The target is a thermonuclease family protein from Actinomycetes.

Target sequence: MVEVISGDTVVLDVDGVDTTIKIIGIKAPDHESSDDRERCLGKKSAEHLRSALGNNGVEIFFHEGQPRTDKDGNTRAALTAPFGLSDHVGAEQIRAGWATRIKSPPRTPDSIHPEMFMQMTAEDEARARGVGVWDPQQCR

Starting binder: MDSFAKYFEPGRAYRVPLESFDKPAEEAAEELRAFFKKAGFLMEVWVDENGDLWARFYGIAPQ

Here is the predicted structure of the unmutated complex.
Amino acid sequence: MVEVISGDTVVLDVDGVDTTIKIIGIKAPDHESSDDRERCLGKKSAEHLRSALGNNGVEIFFHEGQPRTDKDGNTRAALTAPFGLSDHVGAEQIRAGWATRIKSPPRTPDSIHPEMFMQMTAEDEARARGVGVWDPQQCR
Amino acid sequence: MDSFAKYFEPGRAYRVPLESFDKPAEEAAEELRAFFKKAGFLMEVWVDENGDLWARFYGIAPQ
């Protein structure tokens, strides 16, 4: 079961336990922001993620050399959706303009992950196309 | 390793987050080159004039 909390946060049933997952490396606009535009963008970001996931199962993936929790204690993981054109949900949120990339934590020398390449390039593409958060007319 | 191949578009340049390597750009580039060589990927890795790290995938190296 998947519940979408925001454009970067879901609740998944992991071995019978509802587990809150913040998608690693991305940040969605705050759908509860006091700023009207950010709140509107945040709601659209959540709707985009909800639509992209649908009722399909998703898989959680923890990359070696990356912390499993952030400085606030949140579980950070990659999500893959095997039925899409791209398996990496976080990069697709960014590419569509509904999340931005956050600075990656340092990794071990022997660990390199596909998300490292996909998220930065996805953001470059979204910015160049002027979509989602990069569209000054969106939520205006 | 096979999961890497399906995500790379041949001939496409990807900007790589240098902050993940915790070292200077040219050292990070050498680490990345070694990783792809060991993995059997035909990759071009370079640091551009702005100090950004890049990789371009061309395919899987023949045996």
């Amino acid at each position: 079961m998947v519940e979408v909390i925001s454009g970067d946060t879901v609740v998944l049933d992991v071995d019978g336990v509802d587990t809150t997952i913040k998608i690693i490396g991305i940040k969605a606009p705050d759908h509860e922001s006091s700023d009207d535009r950010e709140r509107c963008l945040g709601k659209k970001s959540a709707e985009h993620l909800r639509s992209a996931l649908g009722n399909n199962g998703v898989e959680i993936f923890f990359h070696e050399g990356q912390p499993r929790t952030d400085k606030d204690g949140n579980t950070r993981a990659a999500l893959t959706a095997p039925f899409g054109l791209s398996d990496h949900v976080g990069a697709e949120q960014i590419r569509a303009g509904w999340a931005t990339r956050i600075k990656s934590p340092p990794r071990t020398p022997d660990s390199i992950h596909p998300e490292m390449f996909m998220q930065m390039t996805a953001e470059d593409e979204a910015r160049a196309r002027g979509v989602g958060v990069w569209d000054p007319q969106q939520c205006r | 390793m096979d999961s890497f191949a399906k995500y790379f578009e041949p001939g496409r340049a990807y900007r790589v987050p240098l902050e993940s390597f915790d070292k200077p750009a040219e050292e990070a580039a050498e680490e990345l080159r070694a990783f792809f060589k060991k993995a059997g990927f035909l990759m071009e890795v370079w640091v551009d004039e702005n100090g950004d790290l890049w990789a371009r995938f061309y395919g899987i190296a023949p045996q």

All structures and outcomes here are computed rather than measured, with each mutation's effect inferred from a model of the complex.

The first step, K23→M in a binder loop, gives a far poorer predicted binder. K23 has no lasting contact with the target, yet with methionine the binder cannot be placed with confidence. The contacts do not explain the loss.

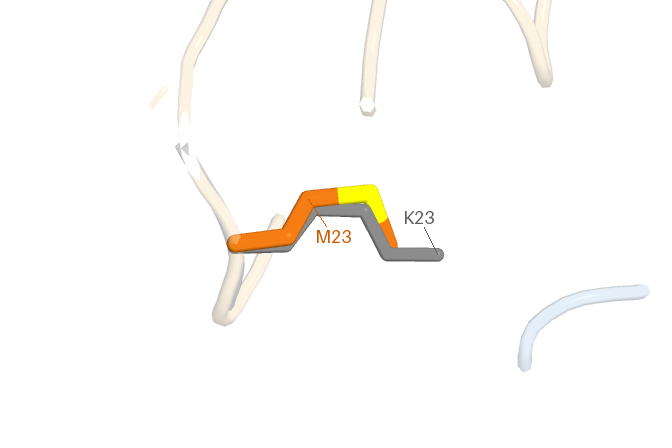
K23→M, with no target residue near enough to draw; close-ups show the old side chain in gray, the new in orange and target residues in blue. The close-ups each come from a single predicted structure, whose polar contacts are dashed; the text goes by what most predictions agree on, which may be fewer bonds.

With K6→Q in the first helix, the design is a far poorer predicted binder. K6 forms a salt bridge with target D87, and the variant has no reliable pose. Neutral glutamine cannot supply that charge pairing, which may account for the drop.

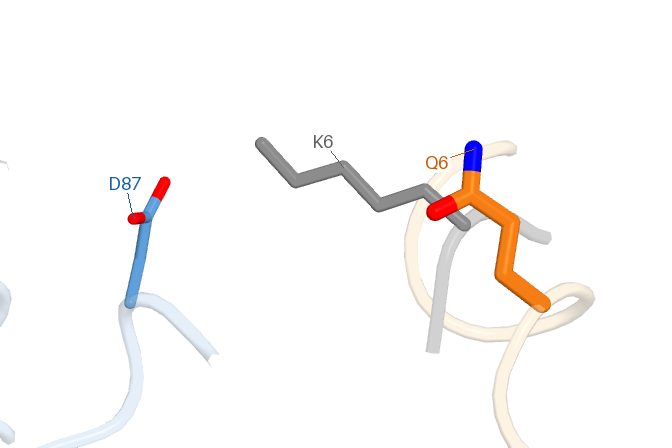
K6→Q beside target D87.

A13→H, in the first strand, leaves predicted binding about the same. Neither side chain keeps contact with the target, and the starting design remains the current lead.

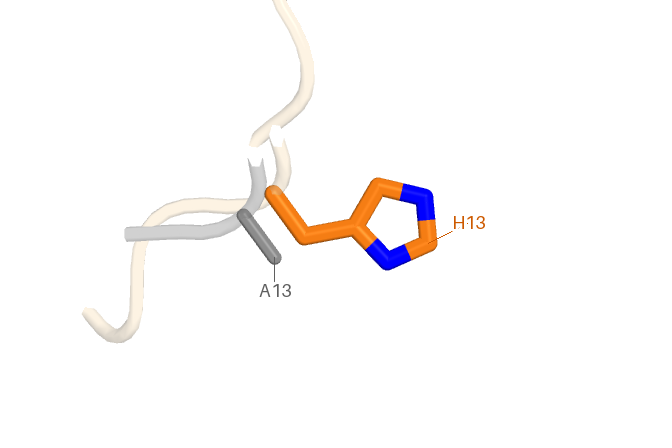
A13→H, with no target residue in range.

F8→Y, in a loop, yields a poorer predicted binder. F8 rests against target F117, while the tyrosine variant's placement is uncertain. The added hydroxyl may be hard to accommodate in a nonpolar contact.

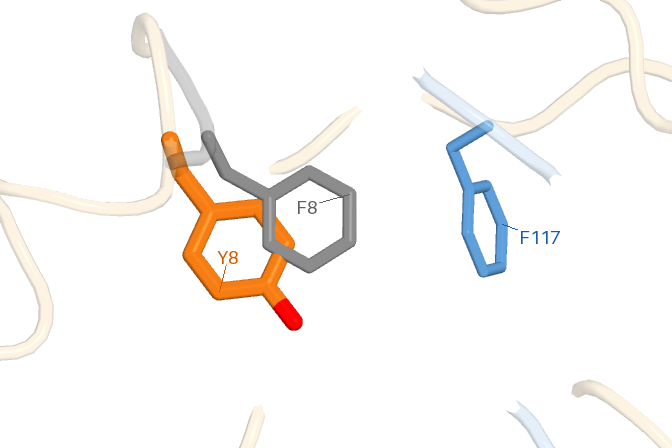
F8→Y beside target F117.

The loop mutation S20→Y makes a much poorer predicted binder. Serine only grazes target R107 and M116, and no dependable pose emerges with tyrosine. A large ring may not fit so close to the target.

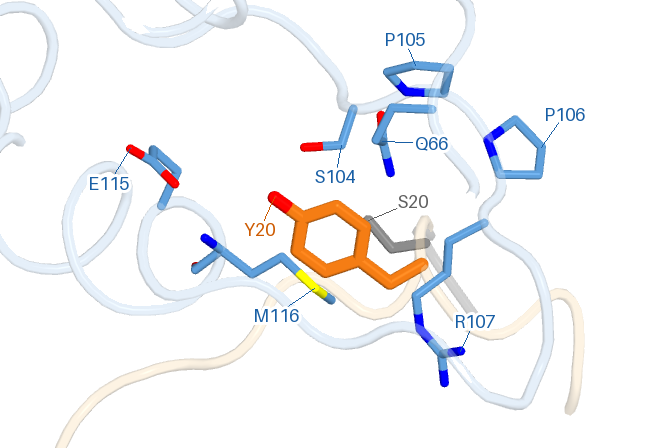
S20→Y near target residues including P105, R107 and M116.

After R12→E in the first strand, the design is a far poorer predicted binder. R12 pairs with target E125, and the variant has no convincing placement. Reversing the charge plausibly turns that attraction into repulsion.

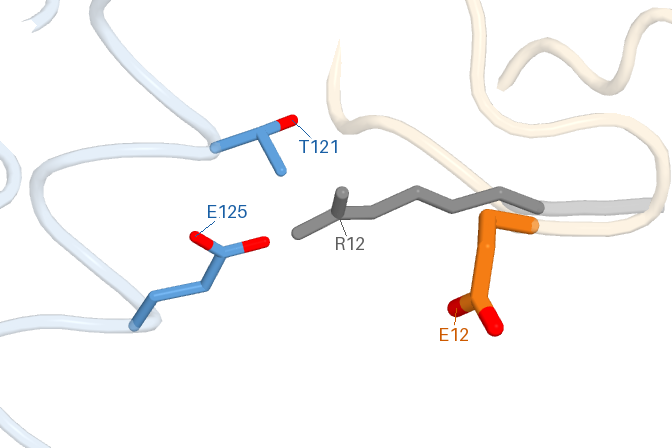
R12→E beside target T121 and E125.

The next step combines Y7→F in the first helix, E19→D in a loop and F41→Y in the second strand, and the result is a better predicted binder. F7 stays against target H88 and M118, but lacks tyrosine's hydrogen bond to H88 and its packing with D87 and P114. The shorter D19 preserves a salt bridge to target R101 and contact with K103, while neither ring at 41 engages the target steadily. These contacts offer no clear reason for the gain, and no single mutation can be credited. All three enter the current lead.

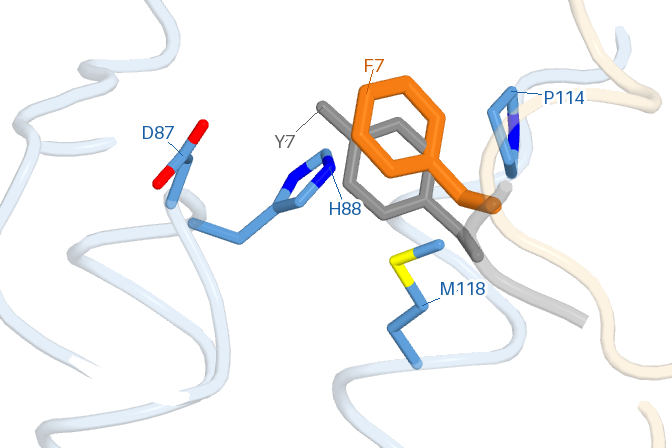
Y7→F among target D87, H88, P114 and M118.

Together, the loop mutations V16→E, P17→L and S20→Q produce a far poorer predicted binder. In the current lead, V16 meets target F117, P17 lies against M116 and M120, and S20 has a backbone hydrogen bond with R107. The variant cannot be reliably positioned. A charge against an aromatic ring, the loss of proline's rigidity or extra bulk at 20 could each contribute.

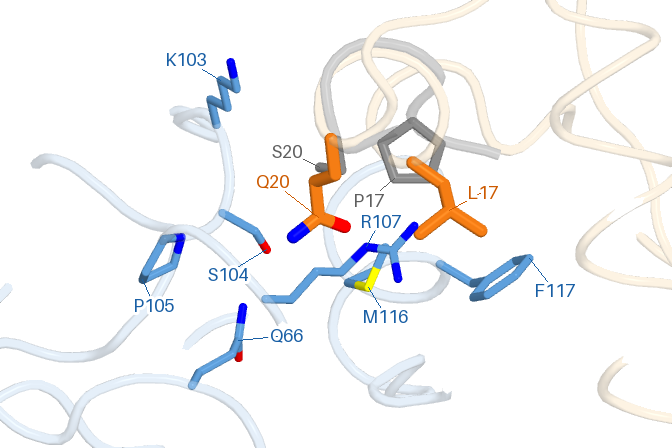
S20→Q and P17→L near target residues including R107, M116 and F117.

M1→D, at the binder's N-terminus, gives a better predicted binder. Neither residue makes a steady contact with the target, so the interface does not explain the gain. D1 is carried forward.

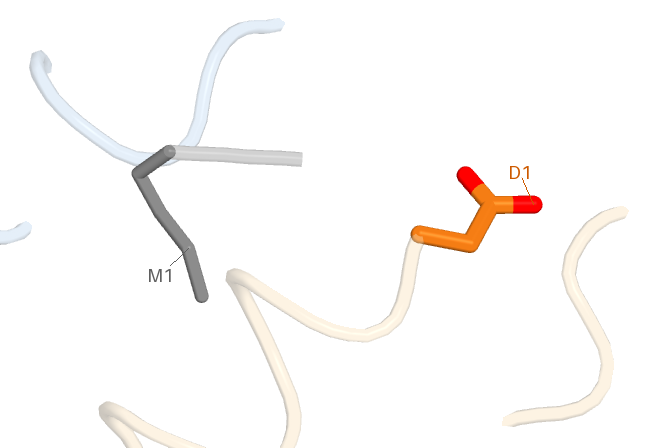
M1→D, with no target residue in range.

With E31→L in the second helix, the design is a better predicted binder. Glutamate's salt bridge to target R107 gives way to leucine packing along P106, R107, T108, P109 and I112. Prolines, isoleucine and the aliphatic stem of arginine offer a largely nonpolar surface, which probably suits leucine better than a carboxylate. The pose also shifts: binder F4 leaves target I112 and H113 and gains M118, F7 trades F117 for A91, and K6 gains a salt bridge to D87. L31 joins the current lead.

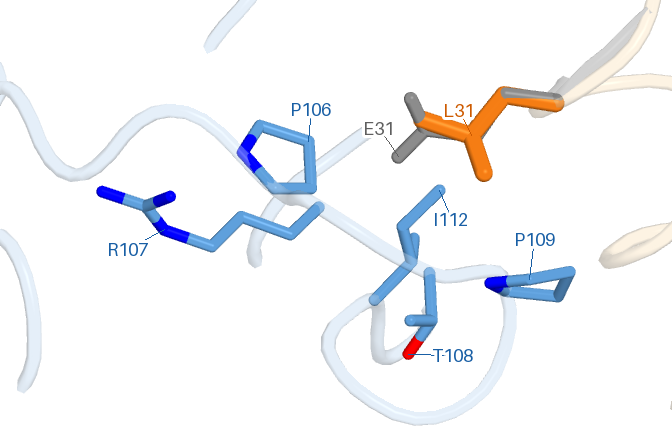
E31→L against target P106, R107, T108, P109 and I112.

V16→F results in a far poorer predicted binder. Valine touches target F117, and the larger ring reaches M120 and T121 as well. Elsewhere, binder R12 and D22 gain salt bridges, but F8 loses target T121, A34 loses P109, and F35 exchanges H113 for F117. The extra bulk may disturb the surrounding fit by more than the new contacts repay.

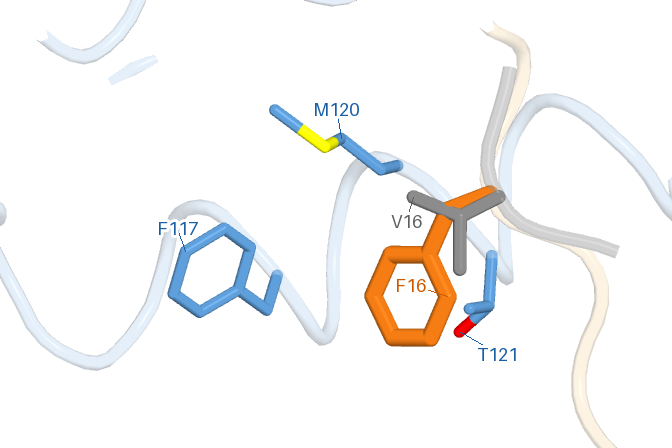
V16→F beside target F117, M120 and T121.

Predicted binding is essentially unchanged by P24→S. This loop position has no persistent target contact with either residue, and the current lead keeps its proline.

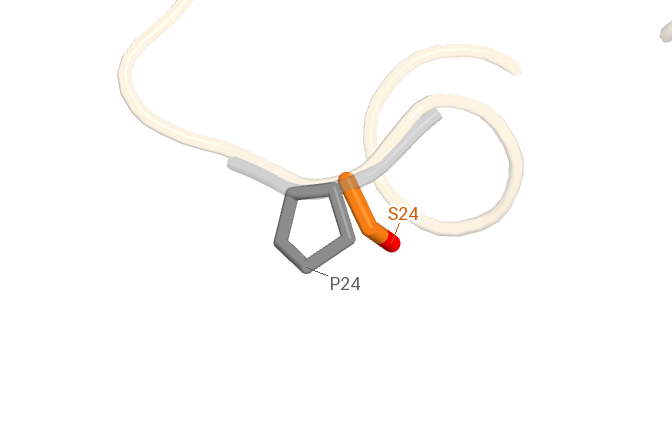
P24→S, with no target residue in range.

Combining F7→I, D19→Q and, in the third strand, A55→L gives a much poorer predicted binder. In the current lead, F7 lies against target A91, R95 and M118, D19 has a salt bridge to R127 and a backbone hydrogen bond with K103, and A55 touches F117. The variant finds no trustworthy pose. It removes a ring, neutralizes a charge and enlarges a small contact residue, and these effects cannot be separated.

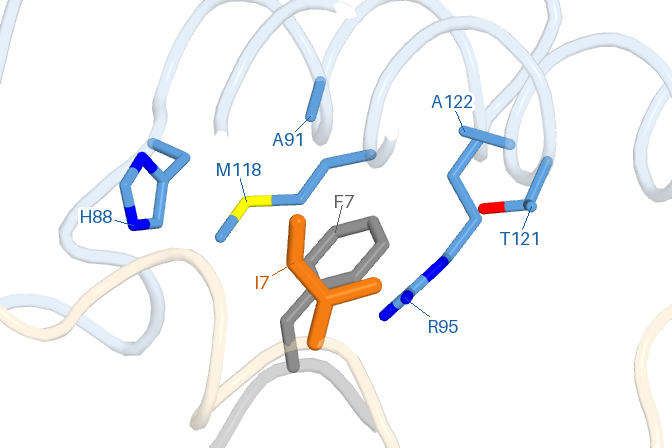
F7→I near target residues including A91, R95 and M118.

K23→W makes the design a far poorer predicted binder. K23 by now leans on target R107, and with tryptophan the binder's placement is uncertain. The rigid, bulky ring may fit badly beside this target loop.

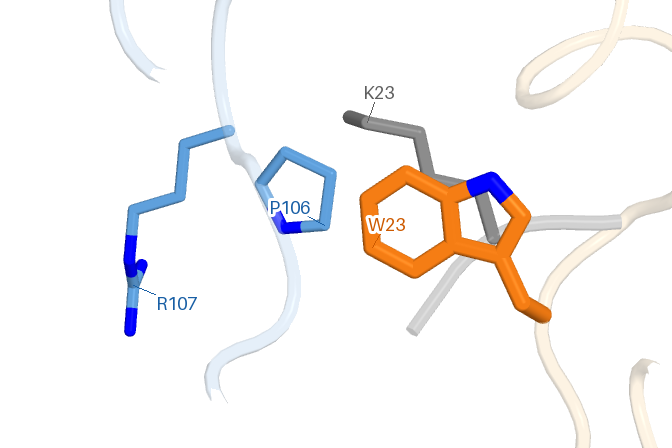
K23→W beside target P106 and R107.

K23→M, together with M43→F and W46→Y in the second strand, yields a better predicted binder. M23 gives up lysine's contact with target R107 and only brushes P106. F43 meets target F117, as methionine did, and position 46 stays out of steady contact. Binder Y41 now reaches target P114, and R12 regains its salt bridge to E125. Ring-to-ring packing at 43 is an appealing explanation, but no variant isolates it. K23→M alone did badly in the starting design, so its cost seems either to depend on context or to be offset here. All three are carried forward.

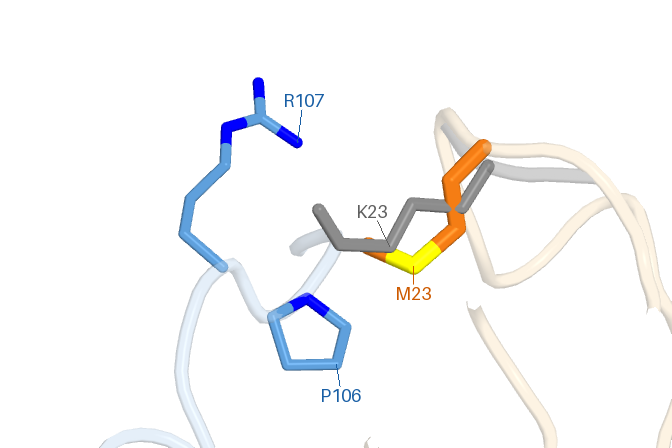
K23→M beside target P106 and R107.

F4→L in the first helix, with F7→H and Y41→H, gives a poorer predicted binder. F4 spans target P114, F117 and M118, whereas leucine retains only M118. H7 keeps M118 and forms a hydrogen bond to target E92, but leaves A91 and R95, and H41 hardly reaches P114. Binder V16 and L32 also lose target F117, and Y14 loses T121. The new polar bond apparently cannot make up for the thinner nonpolar packing.

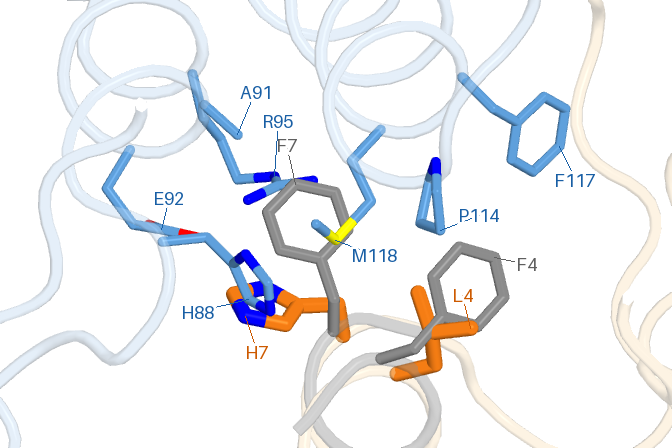
F7→H and F4→L near target residues including E92, R95, P114, F117 and M118.

With S3→H in the first helix, F7→R and A55→V, the design is a far poorer predicted binder. H3 still touches target H88, but lacks serine's hydrogen bonds to it and its contact with D87. R7 forms a salt bridge with target E92 while bringing its positive charge close to R95. V55 touches target F117, as alanine does. Binder R12, Y14 and L32 lose their contacts with target E125, T121 and F117, respectively. Lost hydrogen bonds and charge repulsion are both plausible causes.

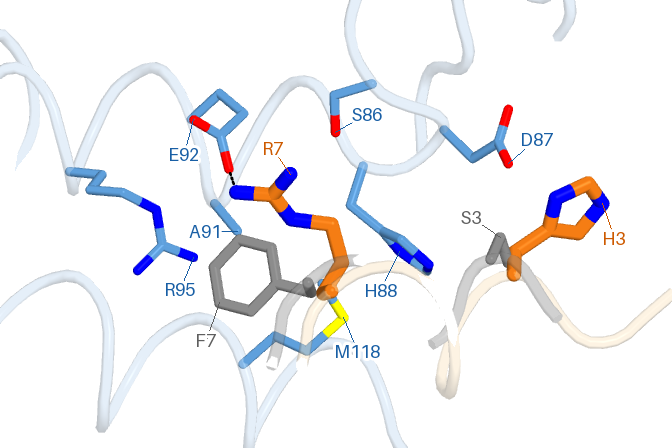
F7→R and S3→H near target residues including D87, H88, E92 and R95.

The best design overall carries M1→D, Y7→F, E19→D, K23→M, E31→L, F41→Y, M43→F and W46→Y. It is a far better predicted binder than the start, and its interface is modelled with confidence.

Final binder: DDSFAKFFEPGRAYRVPLDSFDMPAEEAAELLRAFFKKAGYLFEVYVDENGDLWARFYGIAPQ

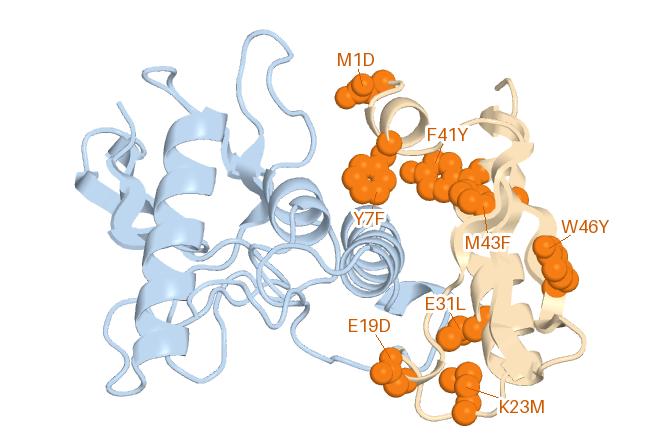
The final complex, with the target in pale blue, the binder in pale orange and side chains that differ from the start as orange spheres.

The predictions favor a binder that covers the target's helical surface from P114 to T121 with well-fitted nonpolar side chains. Target F117 is the center, met by binder F4, F8, V16, L32, F36, F43 and A55. Binder F7 covers target A91, R95 and M118, while P17 and F21 lie against M120. Along the target's P106–I112 stretch, leucine is favored over glutamate at binder position 31, with F35 packing nearby.

Around this core, the models place complementary polar groups. Binder R12, R15 and K38 pair with target E125, D124 and D110, binder D22 pairs with target R107, and the small S3 hydrogen-bonds to target H88. Lysine is favored over glutamine at binder position 6, although its salt bridge is absent from the final model.

The predictions argue against a negative charge at binder position 12, a hydroxyl on F8, and large rings at 16, 20 or 23. Replacing F4 or F7 and enlarging A55 also look unfavorable, though these were tried only in combinations. Against this target, an added contact or salt bridge is not enough to improve predicted binding, and the fit of the surrounding nonpolar residues appears to matter more.